Side-chain swaps in a minibinder against a bacterial MoaD family protein

The target was a bacterial MoaD family protein: MVSVRFYSLLRLMLGREVVELPWEAGETVRSLVQRAEQAVGSPLSRKLLDGDGVLHTGTIILVNRRNIHHLEGLETPIRDGDTVALFPPGAGG

The starting minibinder was: QSEEQRALREGALRELADFAEVLKKDGRKFSPRVQEAIKKVEAGNLSDEEIREALRIFRDALNEL

In silico complex, binder last:
Amino acid sequence: MVSVRFYSLLRLMLGREVVELPWEAGETVRSLVQRAEQAVGSPLSRKLLDGDGVLHTGTIILVNRRNIHHLEGLETPIRDGDTVALFPPGAGG
Amino acid sequence: QSEEQRALREGALRELADFAEVLKKDGRKFSPRVQEAIKKVEAGNLSDEEIREALRIFRDALNEL
């Protein structure tokens, strides 16, 4: 199983803190976001990525507490048992 | 309107709490600035300026993970 944790405005939008998904071979952060979006029935990718499939400024994604900017970005491989944290761009303030 | 500002402030405070929780559970030692910001968030009663500064400090720290 892979845990996808929702923070900040995502937690409020979805009314949940986590979704557990079966791990699939070849999974990346990008494919996991798409699968999580389908599982929760809400447009996660629109909150996290722009129209070119690039992270919105201010989006933070951690894989096992490592920021994907130090890994392979959205193409970072996901392993069985991984925890992925999603922080959308802030509301400002 | 004050209602919109209140909603933005509540969202920012929730974001700060989420960031602080993640950073506290990380086994790494962060700079004194990060440690002080976590303490301010836990103590509460931050001004708007303190909230913005803490968000900046925490986002920088999360980008270092």

All structures and binding effects described here are computed estimates that await experimental confirmation.

The first mutant combined L to Y at position 8, R to D at 28 and L to W at 62. Binder L8 had no stable contact, R28 hydrogen-bonded to the backbone of target R65 near the like-charged R66, and binder L62 met target I60 and N67. Judged against the starting design, the initial reference, its predicted hold was looser. It could not be placed reliably on the target, and no single swap could be blamed.

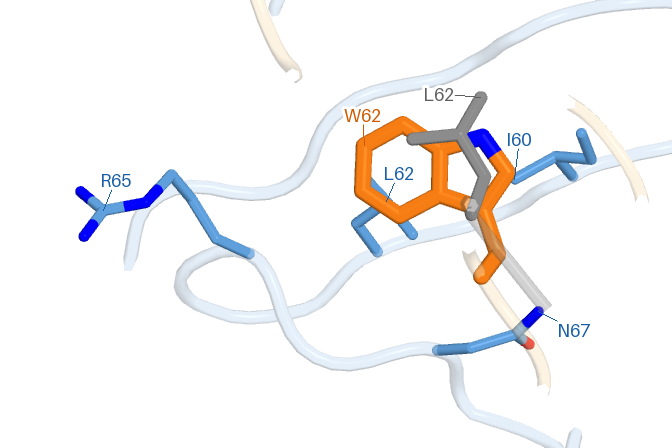
L to W at binder position 62, with the old side chain gray, the new one orange and target I60, L62, R65 and N67 blue. The close-ups each come from a single predicted structure, whose polar contacts are dashed; the text goes by what most predictions agree on, which may be fewer bonds.

The second mutant changed E to Y at position 64, in helix 3, where glutamate grazed target H70. So edited, the binder was expected to bind about as strongly. Tyrosine likewise only brushed H70, and the swap was dropped.

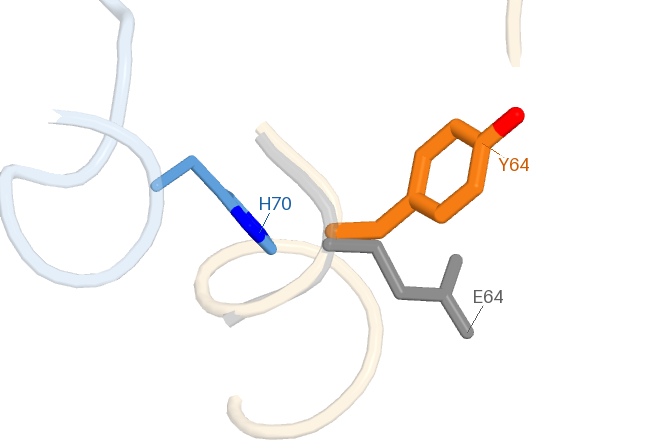
E to Y at binder position 64, beside target H70.

Next came L to Y at position 65, the binder's terminal residue, which lay against target L62 and made a backbone hydrogen bond to R66. The swap left predicted binding essentially unaltered. Tyrosine spread over target L62, R65, R66 and N67 but lost the hydrogen bond, perhaps an even trade.

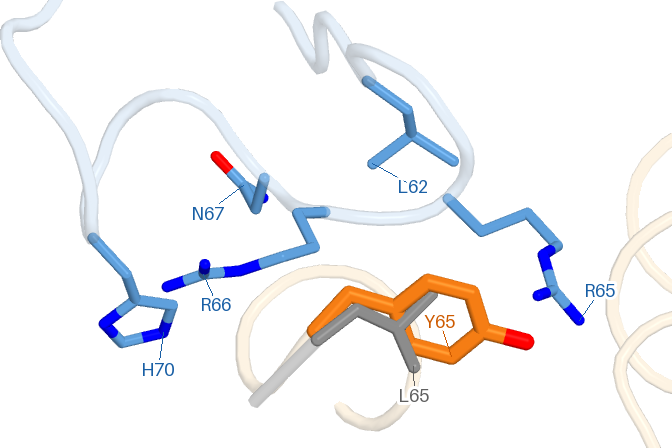
L to Y at binder position 65, with target L62, R65, R66 and N67.

The fourth mutant joined F to M at position 19, K to E at 25 and R to S at 59. The old residues respectively rested on target F87, grazed R65 and hydrogen-bonded to the backbone of G58. The computed verdict was steady binding. Methionine still covered F87 and glutamate still grazed R65, while serine lost the bond and merely brushed I60, suggesting that the bond was dispensable.

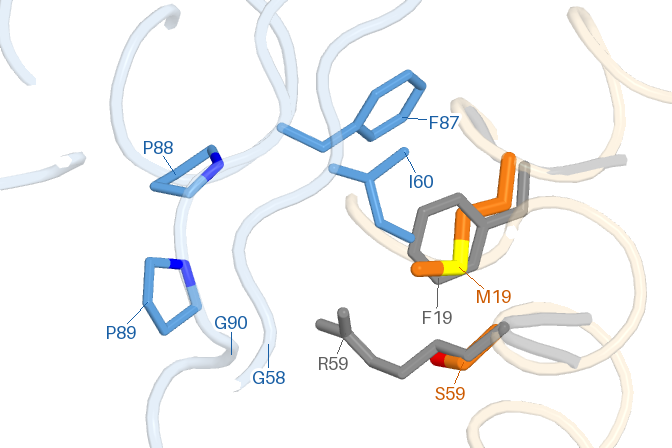
R to S at binder position 59 and F to M at 19, with target G58, I60 and F87.

The fifth mutant carried R to Q at position 28, S to N at 47 and N to A at 63. Binder R28 bonded to the backbone of target R65, S47 had no lasting partner, and N63 hydrogen-bonded to target N67 and H70. The modelled hold was neither firmer nor looser, so the starting design remained the reference. Binder Q28 and N47 made no stable contacts, but A63 bonded through its backbone to target N67 and binder K25 settled against target R65, possibly offsetting the losses.

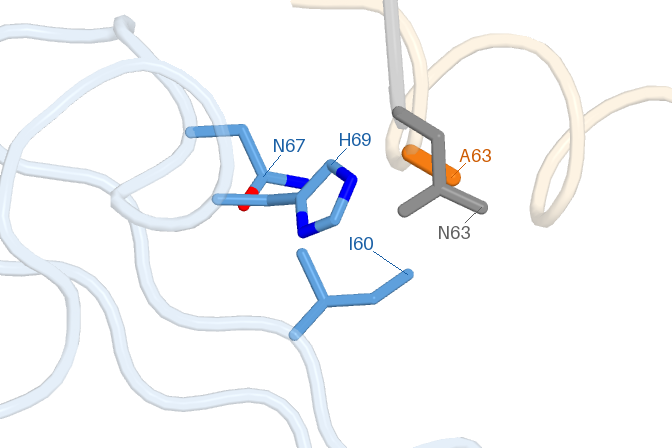
N to A at binder position 63, with target I60, N67 and H69.

The sixth mutant altered helix 1 by E to A at position 10, E to H at 15 and F to M at 19. Binder E10 had no regular contact, E15 lay against target S8, and F19 against target F87. With these swaps the binder was predicted to bind more strongly, and it became the reference. H15 hydrogen-bonded to target S8 and packed against S8, F87 and G90. A10 stayed free, M19 kept F87, and binder R59 lost its bond to target G58. Histidine, a flat ring with polar nitrogens, offered a plausible explanation, although this mutant did not isolate it.

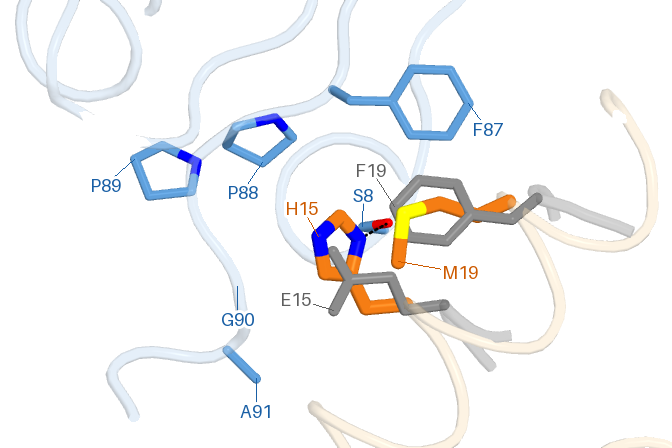
E to H at binder position 15 and F to M at 19, with target S8, F87 and G90.

The seventh mutant changed D to E at position 18, in helix 1. The aspartate touched target Y7, hydrogen-bonded to the backbone of S8 and formed a salt bridge with R11. The swap reduced predicted binding, and no dependable bound arrangement emerged. Because the charge was conserved, the extra methylene probably moved the carboxylate out of register with its partners.

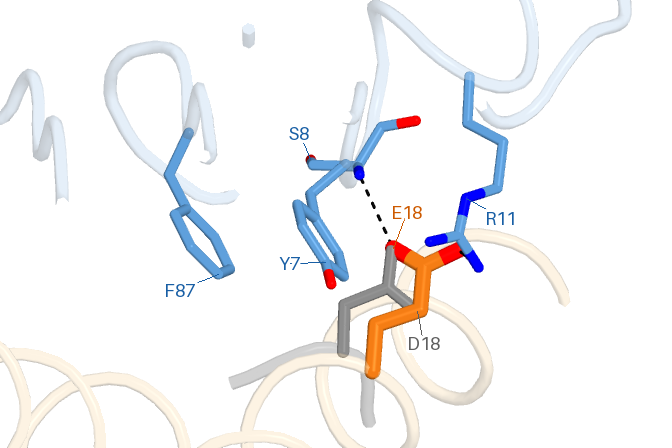
D to E at binder position 18, with target Y7, S8 and R11.

The eighth mutant combined G to L at position 11, D to V at 18 and E to W at 21. Binder G11 and E21 only skimmed target A91 and R11, respectively, whereas D18 engaged Y7, S8 and R11. Computed binding worsened greatly, and the binder's placement was uncertain. Valine could not have replaced the carboxylate's polar bonds, but the added bulk at 11 and 21 may also have contributed.

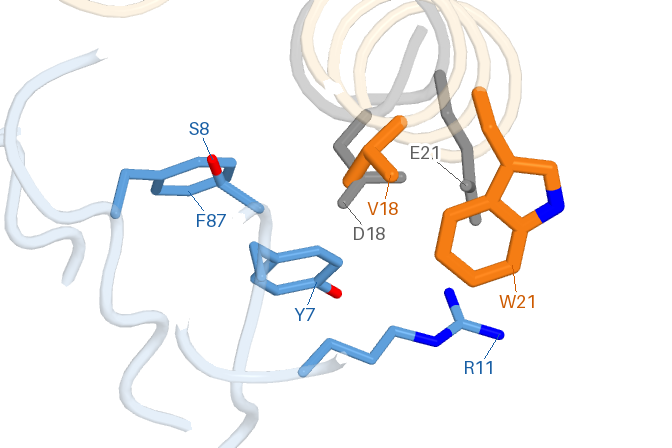
D to V at binder position 18 and E to W at 21, with target Y7, S8, R11 and F87.

The ninth mutant changed H to Q at position 15, where histidine met target S8, F87 and G90. Its predicted hold was looser than that of the reference. No trustworthy complex was obtained, but since glutamine can also form hydrogen bonds, the ring's shape may have mattered.

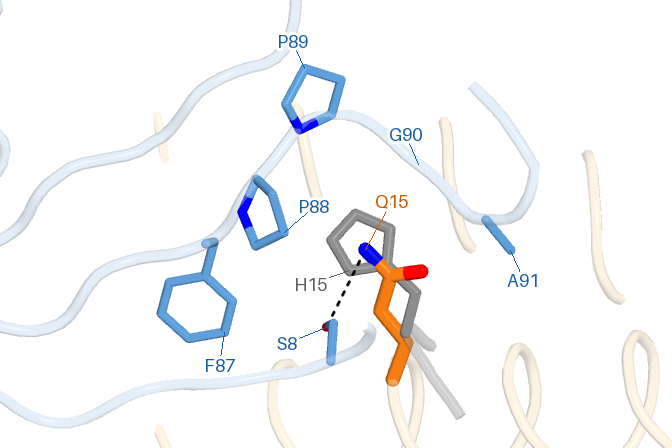
H to Q at binder position 15, with target S8, F87 and G90.

The tenth mutant changed L to M at position 62, in helix 3, where leucine touched target I60 and bonded through its backbone to N67. This binder was expected to bind more strongly and became the reference. Methionine kept those contacts and also reached target F87, although binder N63 lost its bond to N67. The longer, unbranched chain apparently fitted this hydrophobic patch better.

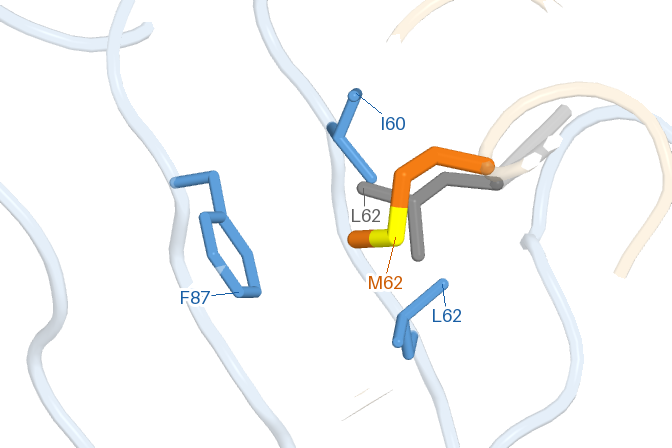
L to M at binder position 62, with target I60, L62 and F87.

The eleventh mutant changed H to M at position 15, whose ring now lay against target S8 and G90 and hydrogen-bonded to S8. The swap lowered modelled binding. Methionine retained only the packing against S8, suggesting that a flexible nonpolar chain could not stand in for a polar ring.

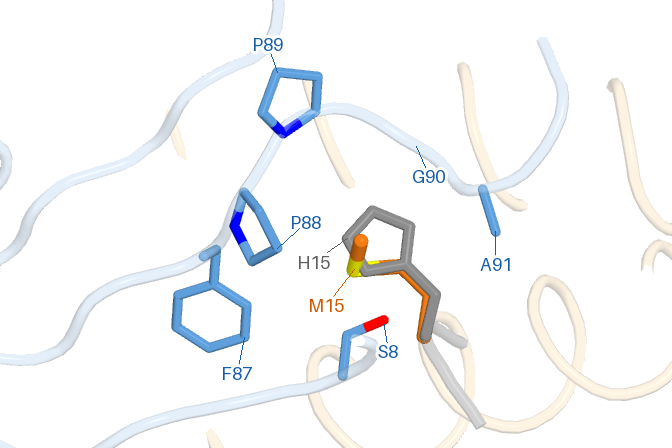
H to M at binder position 15, with target S8, F87 and G90.

The twelfth mutant changed R to V at position 14, in helix 1. In the reference, this arginine sat close to the similarly positive target R11. The computed verdict was a large improvement, and the mutant became the reference. Valine nestled against target S8 and L12, so the gain probably reflected both relief of charge repulsion and nonpolar packing.

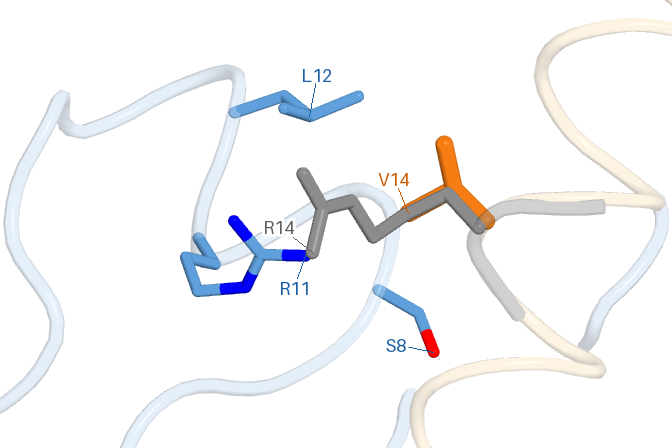
R to V at binder position 14, with target S8, R11 and L12.

The thirteenth mutant changed K to E at position 25, where lysine had no persistent contact. Its predicted hold was about as firm as before, and the swap was not kept. Glutamate only grazed target R65, presumably too lightly to profit from the opposite charge.

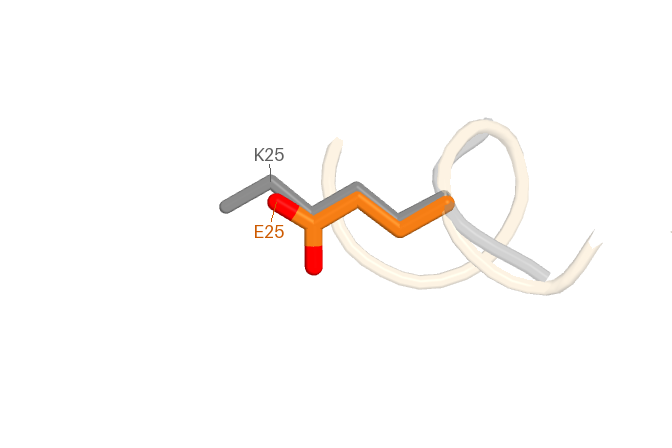
K to E at binder position 25, with no target residue close enough to draw.

The fourteenth mutant changed N to G at position 45, a loop site without stable target contact. The binder was expected to bind much as before, and the reference stood. Glycine found no partner either, consistent with a site outside the interface.

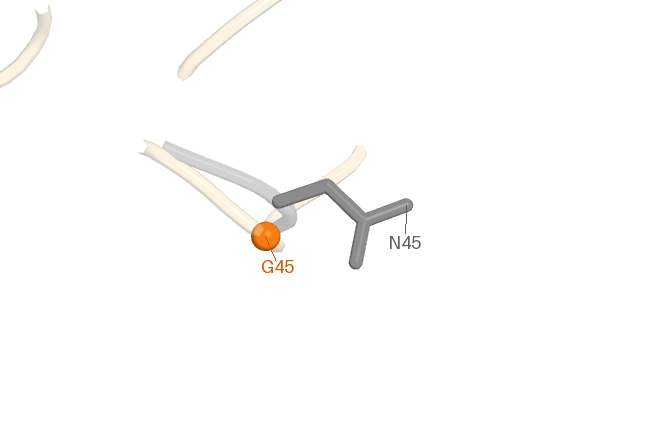
N to G at binder position 45, with no target residue near enough to show.

The fifteenth mutant changed M back to L at position 62, where methionine spanned target I60 and F87. The swap reduced predicted binding. Leucine lost F87 while binder N63 regained its bond to target N67, which implied that reaching the aromatic ring was worth more than that bond.

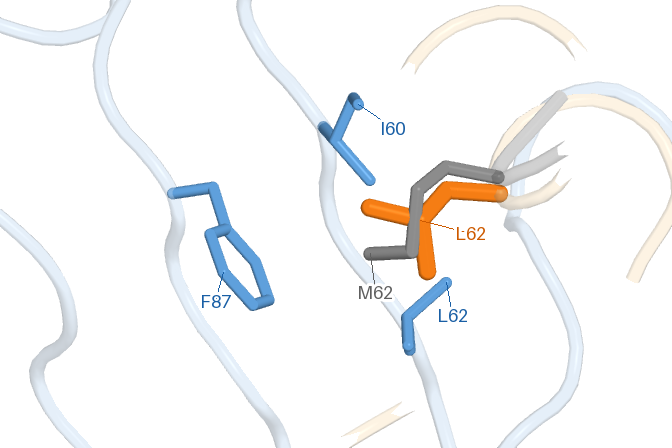
M to L at binder position 62, with target I60, L62 and F87.

The sixteenth mutant changed L to F at position 65, where leucine rested on target L62. Computed binding worsened. Phenylalanine touched target L62, R65 and R66, and binder D26 and R28 gained hydrogen bonds to R65. Binder R28 also came near that arginine's like charge, a possible cost, but the contacts did not clearly explain the result.

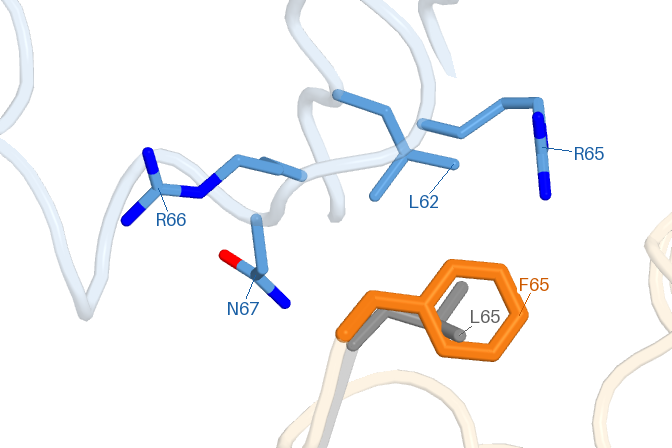
L to F at binder position 65, with target L62, R65, R66 and N67.

The best design overall was the twelfth mutant, which carried A10, V14, H15, M19 and M62. Its interface was modelled with confidence, and it was predicted to bind far better than the starting design. Its sequence was: QSEEQRALRAGALVHLADMAEVLKKDGRKFSPRVQEAIKKVEAGNLSDEEIREALRIFRDAMNEL

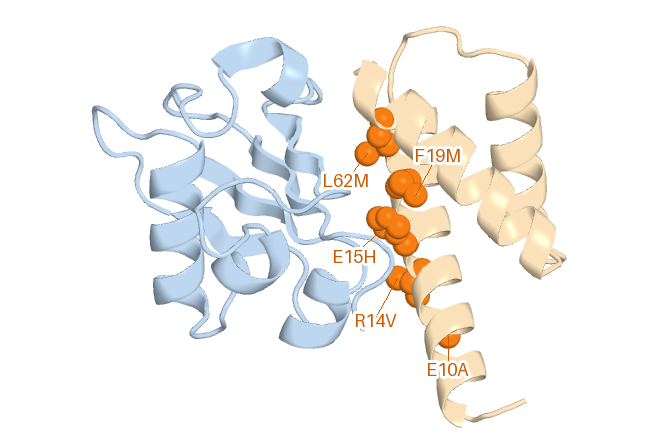
The final complex, with the target pale blue, the binder pale orange and side chains that differ from the start as orange spheres.

Taken together, the predictions favored an interface carried by binder helices 1 and 3. Helix 1 did best with a compact nonpolar residue at 14 against target S8 and L12, histidine at 15 to bond with S8 and pack against F87 and G90, and the short acid aspartate at 18 to link the S8 backbone and R11. Hydrophobic binder residues surrounded target F87: methionine or phenylalanine at 19, valine at 22, which also met Y7, and methionine at 62, which also met I60. At the binder's end, the N63 backbone bonded to target H70, and leucine at 65 sufficed to cover target L62.

The predictions argued against a positive charge at binder position 14, glutamine or methionine at 15, a longer acid at 18, leucine in place of methionine at 62, and phenylalanine at 65. Valine at 18 and tryptophan at 62 also fared poorly, though only in combination with other swaps, while the single swaps at 25, 45 and 64 made little predicted difference.